Interviewer: The target is the 14 kDa phosphohistidine phosphatase from Callithrix jacchus.

Target sequence: MAAAGLAHIPDVDIDSDGVFKYVLIRIHSAPRSGAPAAESKEIVRGYKWAEYHADIYDKVSGDMQKQGCDCECLGGGRISHQSQDKKIHVYGYSMAYGPAQHSISTEKIKAKYPDYEVTWANDGY

Starting minibinder sequence: EESEEERRRRRRRWVRLAMREFRENGIRGVDAEDVREVYRRYGDFDRFWRRVRRFVEEVKRRQQ

Backbone model:
Amino acid sequence: MAAAGLAHIPDVDIDSDGVFKYVLIRIHSAPRSGAPAAESKEIVRGYKWAEYHADIYDKVSGDMQKQGCDCECLGGGRISHQSQDKKIHVYGYSMAYGPAQHSISTEKIKAKYPDYEVTWANDGY
Amino acid sequence: EESEEERRRRRRRWVRLAMREFRENGIRGVDAEDVREVYRRYGDFDRFWRRVRRFVEEVKRRQQ
Repeated sequence: MAAAGLAHIPDVDIDSDGVFKYVLIRIHSAPRSGAPAAESKEIVRGYKWAEYHADIYDKVSGDMQKQGCDCECLGGGRISHQSQDKKIHVYGYSMAYGPAQHSISTEKIKAKYPDYEVTWANDGY
Repeated sequence: EESEEERRRRRRRWVRLAMREFRENGIRGVDAEDVREVYRRYGDFDRFWRRVRRFVEEVKRRQQ
């Protein structure tokens, strides 16, 4: 089967309410080493269950590999999601994967939550 | 071979040193959990410290 497009993979999947770790991931429709550079997109994943940024990346990259996609982690941080106030704030860093470009993450989140105030910062606020 | 208690003591020591380095460089947005994640990847302080220093430089570049 030709490599499926990436549209079936959500751009954003994050928990509601609380402060949790997140990673920004670039996915490729085929393994980089074995295929032409065809399609790629960035996705945002953040979960309360994760103790470490690597917990998220390992889980998500494993799921993507099962679908024939390859991944690279573009960095991480934290998300504060306050659904009753319709506010999401993206901030902080991952030491394991480096600082994510939160402006990319925020644009993705705004598309999923168009009625929210979504903000970001390059530090721990 | 290092005992489990010695490993925990070493981890606490390296984490404290890294957090002090971040504080002295005005770096926020990273905590002890983040350092513990990285610590597991290194059995050698020199390699760990190079990662700490590289991270500090990455953050400073992002903040400019």

Designer: All structures and binding changes here are computational predictions, not measurements.

Interviewer: The first mutant is Glu37→Ile, in the binder's second helix. What does the glutamate touch, and what happens without it?

Designer: It lies against target Tyr52, His53 and Ala96 and hydrogen-bonds to the backbone of His53 and Ala54. With isoleucine, predicted affinity falls sharply, and no reliable bound arrangement emerges. A hydrocarbon side chain cannot make those hydrogen bonds, which probably explains the loss. The starting design remains the current lead.

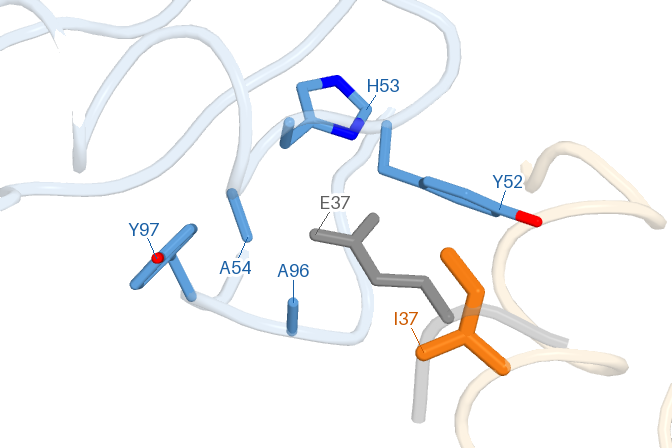
Binder Glu37→Ile, with the old side chain gray, the new one orange, and target residues including Tyr52, His53 and Ala54 blue. In every panel, a dashed line is a polar contact in that particular model; a bond that most other predictions lack is treated as absent in the text.

Interviewer: What about Arg62→Val, in the third helix?

Designer: The arginine rests on target Pro99 and hydrogen-bonds to the backbone of Pro99 and Ala100, while its own backbone bonds to Asn122. The mutant ranks higher and becomes the current lead. Valine sits against Pro99 and Asn122, and binder Glu58 now reaches Pro99 too. A compact nonpolar group may suit the proline ring better.

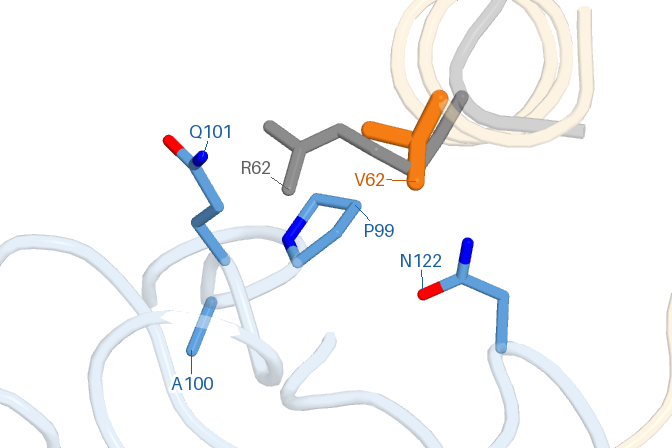
Binder Arg62→Val beside target Pro99, Ala100 and Asn122.

Interviewer: And Arg28→Gly, in the loop before the second helix, with Val35→Ala in that helix?

Designer: Arg28 leans on target Tyr125 and hydrogen-bonds to it, and Val35 touches target Met95. Predicted affinity is about level, so neither mutation is kept. Gly28 grazes target Tyr93 and Gly124, and Ala35 hardly reaches Met95. Binder Val30 gains contact with Tyr93, perhaps offsetting the losses.

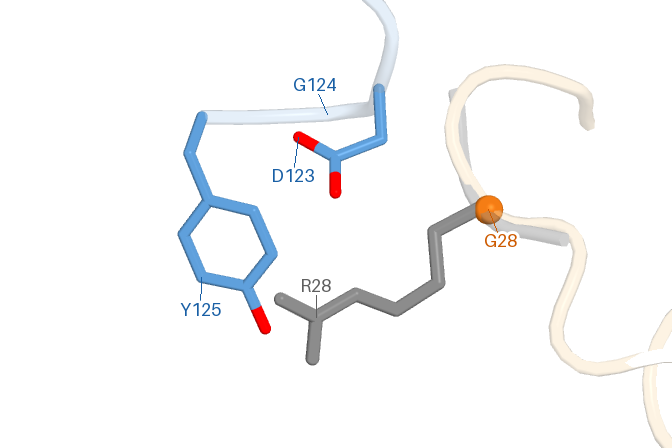
Binder Arg28→Gly near target Asp123, Gly124 and Tyr125.

Interviewer: Suppose Val35→Ala comes with its helix neighbour, Asp34→Val?

Designer: Asp34 forms a salt bridge with target Arg78, and Val35 touches target Met95. This mutant is far less likely to bind, by the model, and is dropped. It has no dependable placement on the target. Since Ala35 is tolerated in the previous mutant, losing the salt bridge is the likelier cause.

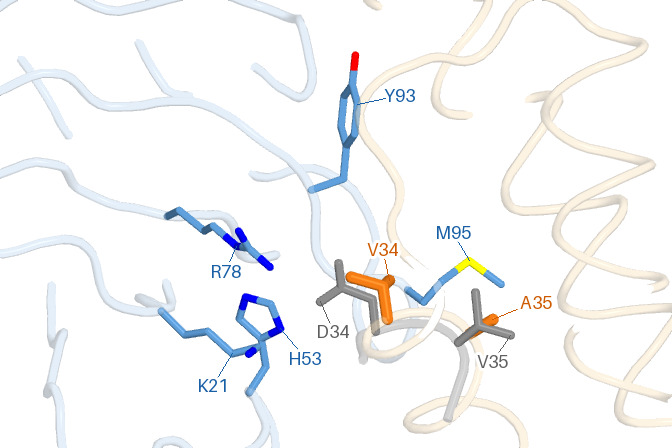
Binder Asp34→Val and Val35→Ala with target Arg78, Tyr93 and Met95.

Interviewer: How does Phe55→Tyr fare, in the third helix?

Designer: The phenylalanine ring nestles against target Tyr93 and Met95. Tyrosine underperforms badly in silico, leaving the current lead in place. No convincing complex is predicted, so I can only infer that this nonpolar patch lacks room or a partner for the added hydroxyl.

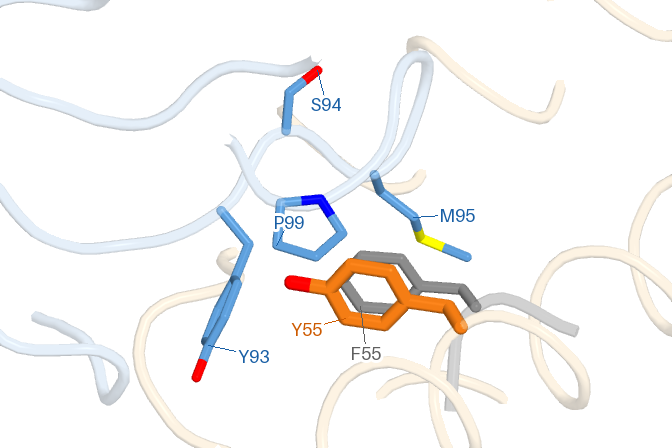
Binder Phe55→Tyr beside target Tyr93, Ser94 and Met95.

Interviewer: What about Asp31→Asn in the loop, together with Asp34→Ala and Glu37→Asp?

Designer: Both aspartates pair with target Arg78, while Glu37 holds the target backbone at His53 and Ala54. The mutant ranks far lower and is set aside. Asn31 bonds to target Tyr125, Ala34 skims target Met95, and Asp37 retains only target Tyr52. Binder Gly29 also loses its backbone bond to target Tyr93. Binder Glu33 takes up Arg78, apparently without making good the lost polar anchors, though no single mutation can be blamed.

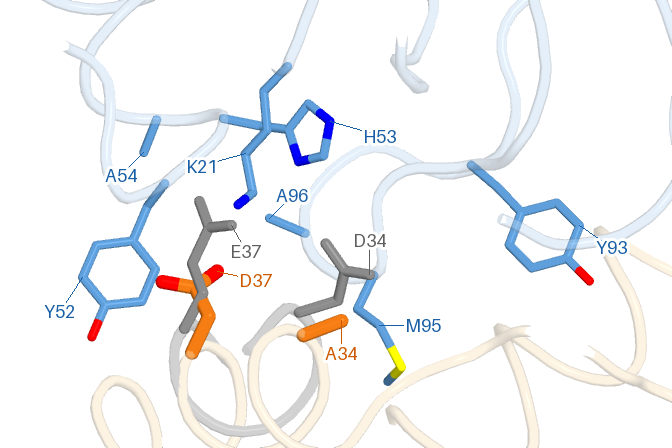
Binder Glu37→Asp and Asp34→Ala with target Tyr52, His53, Ala54 and Met95.

Interviewer: And Glu33→Ser in the second helix, with Gln63→Asn in the third?

Designer: Glu33 makes a salt bridge with target Lys21 and touches Tyr52, but also sits near the target's negatively charged Glu51. Gln63 hydrogen-bonds to target Tyr93. Predicted affinity rises, and both mutations join the current lead. Ser33 hydrogen-bonds to Lys21, and Asn63 keeps the Tyr93 bond. Binder Val30 gains Tyr93, while binder Val35 and Val62 ease away from target Met95 and Asn122, respectively. Serine plausibly relieves charge repulsion, but its effect cannot be separated from the asparagine's.

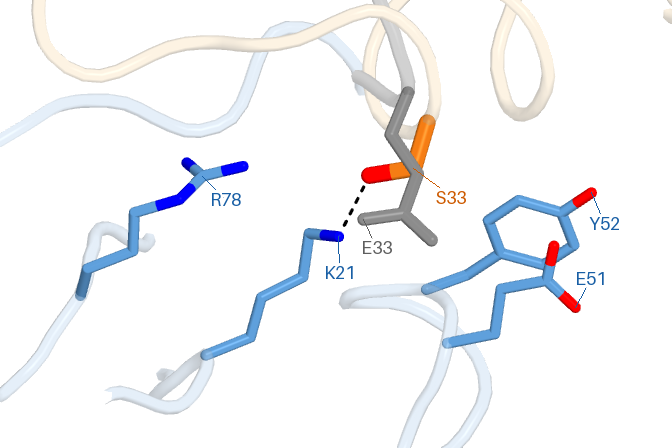
Binder Glu33→Ser near target Lys21, Glu51 and Tyr52.

Interviewer: What happens with Arg28→Gly plus Arg54→Glu, in the third helix?

Designer: In the current lead, Arg28 only brushes target Tyr93 and Asp123, and Arg54 has no consistent partner on the target. The ranking hardly moves, and neither is adopted. Gly28 stays at the fringe and Glu54 finds no partner either, which probably explains why even a charge reversal matters so little.

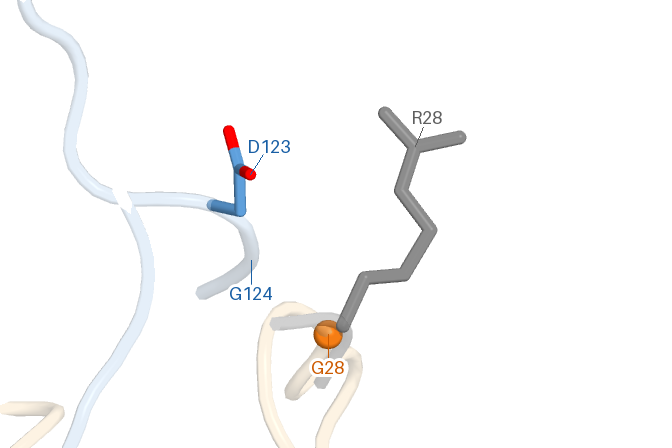
Binder Arg28→Gly beside target Asp123 and Gly124.

Interviewer: And Arg28→Gly with Arg36→Leu, in the second helix?

Designer: Arg28 has those same glancing contacts, and Arg36 forms a salt bridge with target Glu51. By the model, this mutant is about as likely to bind as the current lead, which stays. Gly28 remains marginal, and Leu36 just grazes target Tyr52. The Glu51 bridge seems dispensable, as salt bridges exposed to water often are.

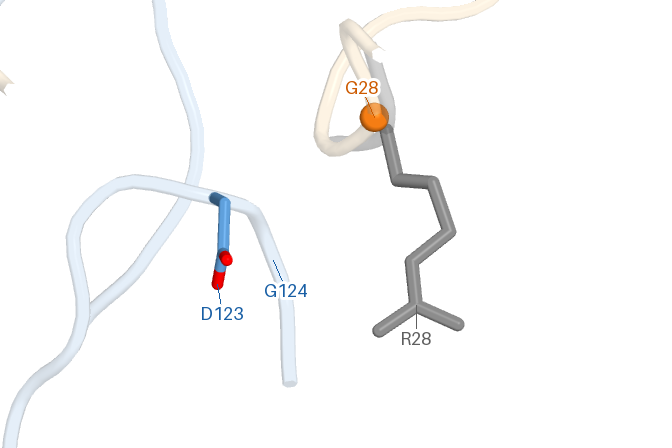
Binder Arg28→Gly with target Asp123 and Gly124.

Interviewer: What does Phe55→Ser do?

Designer: It removes the ring lying against target Tyr93 and Met95. Predicted affinity falls steeply, so phenylalanine stays. Serine touches Tyr93 and hydrogen-bonds to it but misses Met95, and binder Asn63 loses its own Tyr93 bond. Taken with the tyrosine result, this suggests that the site favors a large, wholly nonpolar side chain.

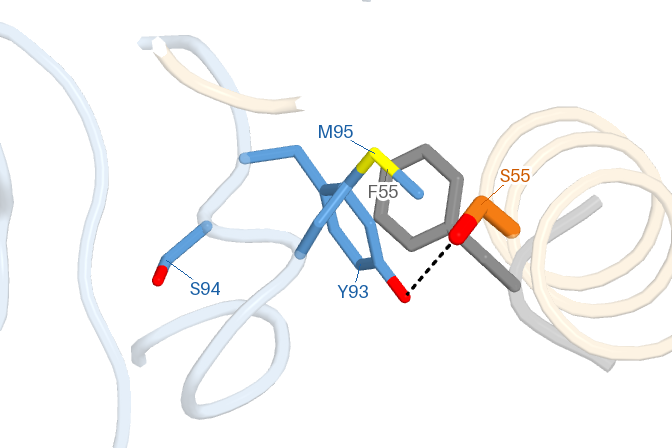
Binder Phe55→Ser near target Tyr93, Ser94 and Met95.

Interviewer: How about Asp34→Tyr alone?

Designer: Asp34 is one of the binder's two salt-bridge partners for target Arg78. The mutant ranks far below the current lead and is discarded, with no trustworthy bound structure. Tyrosine's bulk may hurt, but the mutants carrying valine or alanine here also fare very poorly, so the missing negative charge is the simplest shared explanation.

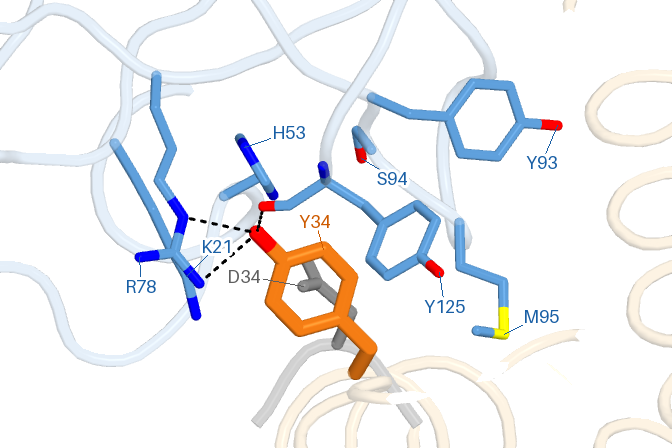
Binder Asp34→Tyr among target Lys21, Arg78, Tyr93 and Met95.

Interviewer: What about Glu37→Asp with two third-helix mutations, Val59→Ile and Val62→Ala?

Designer: Glu37 bonds to the target backbone and touches Tyr52, His53 and Ala96. Val59 meets target Tyr93, and Val62 meets target Pro99, with a backbone bond to Asn122. The combination underperforms in silico and is not kept. Asp37 preserves the backbone bonds but rests only on Tyr52. Ile59 reaches both Tyr93 and Pro99, while Ala62 scarcely meets Pro99 or Asn122. Looser packing at either shortened side chain could be responsible.

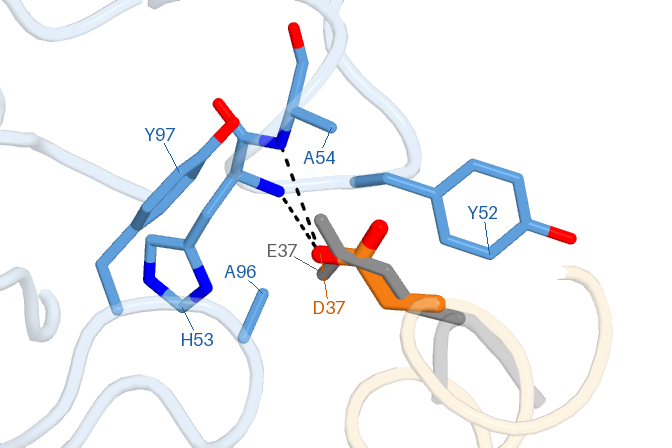
Binder Glu37→Asp beside target Tyr52, His53, Ala54 and Ala96.

Interviewer: And Val35→Met?

Designer: In the current lead, Val35 makes only faint contact with target Met95. The mutant is much less likely to bind, by the model, so valine stays. The new methionine does settle against Met95, so the contacts don't explain the result. With alanine tolerated here, one possibility is that a long side chain crowds the space.

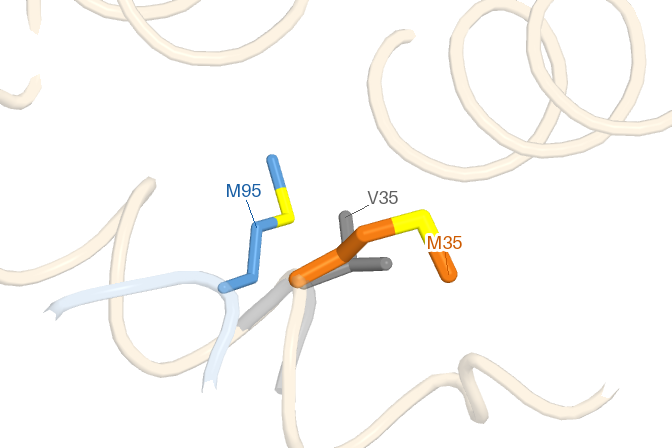
Binder Val35→Met next to target Met95.

Interviewer: What comes of Ser33→Thr, Glu37→Asp and Arg41→Ile, all in the second helix?

Designer: Ser33 bonds to target Lys21, and Glu37 occupies its site at target Tyr52, His53 and Ala54. Arg41 touches target Ala96 and bonds to its backbone. Predicted affinity falls, and the current lead stands. Thr33 keeps Lys21, Asp37 keeps the backbone bonds but loses packing against His53, and Ile41 makes no lasting contact. The causes are entangled, but all three mutants carrying Asp37 rank lower, suggesting that glutamate's extra reach matters.

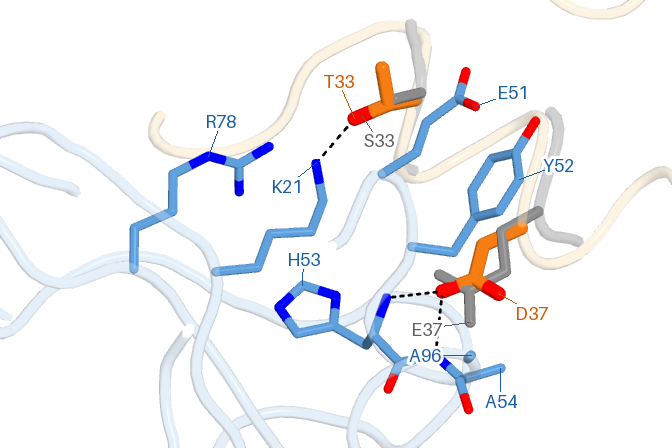
Binder Glu37→Asp and Ser33→Thr with target Lys21, Tyr52, His53 and Ala54.

Interviewer: And Arg41→Met by itself?

Designer: That replaces the arginine touching and hydrogen-bonding to target Ala96. It performs about equally in silico and is not carried forward. Methionine only skims Ala96, while binder Arg28 picks up target Asp123. The hydrogen bond appears optional, so its loss alone is unlikely to explain the previous result.

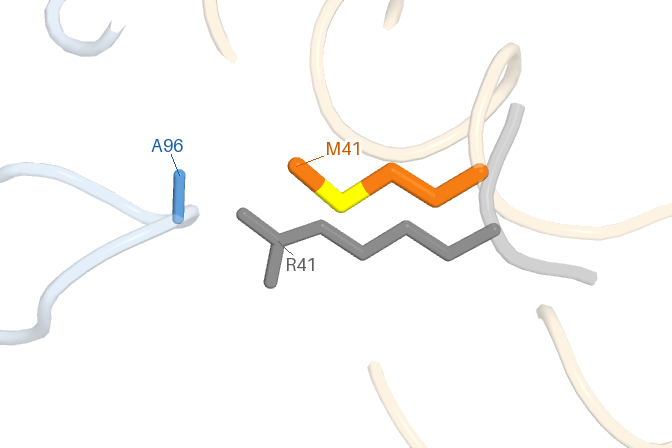
Binder Arg41→Met next to target Ala96.

Interviewer: What about Trp14→Tyr and Phe22→Leu in the first helix, along with Val35→Ala?

Designer: Trp14 has no regular contact with the target, Phe22 rests on target Met95, and Val35 brushes that same methionine. This mutant outperforms the current lead in silico and replaces it. Tyr14 stays clear of the target, Leu22 keeps Met95, and Ala35 touches it lightly. Binder Val30 and Asp34 now also meet Met95 as binder Val52 lets go. Binder Arg41 gains a hydrogen bond to target Tyr97, and Val62 loses its backbone bond to target Asn122. Smaller side chains may let the binder fit around Met95 better, but no one mutation can take the credit.

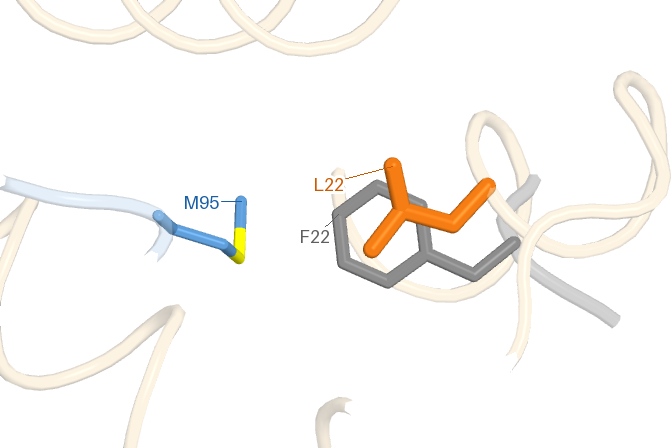
Binder Phe22→Leu beside target Met95.

Interviewer: Which design is best overall?

Designer: That one, which ranks far above the start and has a confidently predicted interface. It carries Trp14→Tyr, Phe22→Leu, Glu33→Ser, Val35→Ala, Arg62→Val and Gln63→Asn.

Final sequence: EESEEERRRRRRRYVRLAMRELRENGIRGVDASDAREVYRRYGDFDRFWRRVRRFVEEVKRVNQ

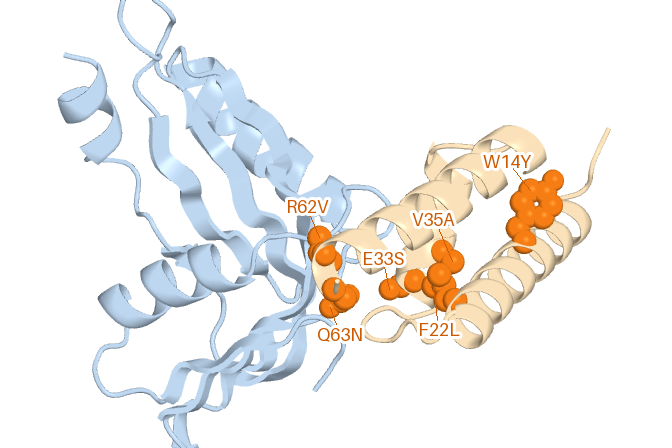
The whole final complex, with the target pale blue, the binder pale orange, and side chains that differ from the start as orange spheres.

Interviewer: So what does this target want from a binder?

Designer: The predictions favor acidic anchors beside a snug nonpolar patch. Binder Asp34, accompanied by Asp31, pairs with target Arg78, and binder Glu37 reaches the target backbone at His53 and Ala54. Binder Phe55 covers target Tyr93 and Met95, supported by the binder's Leu22, Val30, Val38 and Val59, while the Gly29 backbone bonds to that of Tyr93.

Around this core, they favor a compact nonpolar residue at binder position 62, against target Pro99. Less certainly, they favor a small, neutral hydrogen-bonding residue at 33, near target Lys21 and Glu51. Binder positions 28, 36, 41 and 54 show some freedom. The things to avoid, by the model, are removing the charge at 34 or 37, putting tyrosine or serine at 55, adding bulk at 35, and probably shortening Glu37.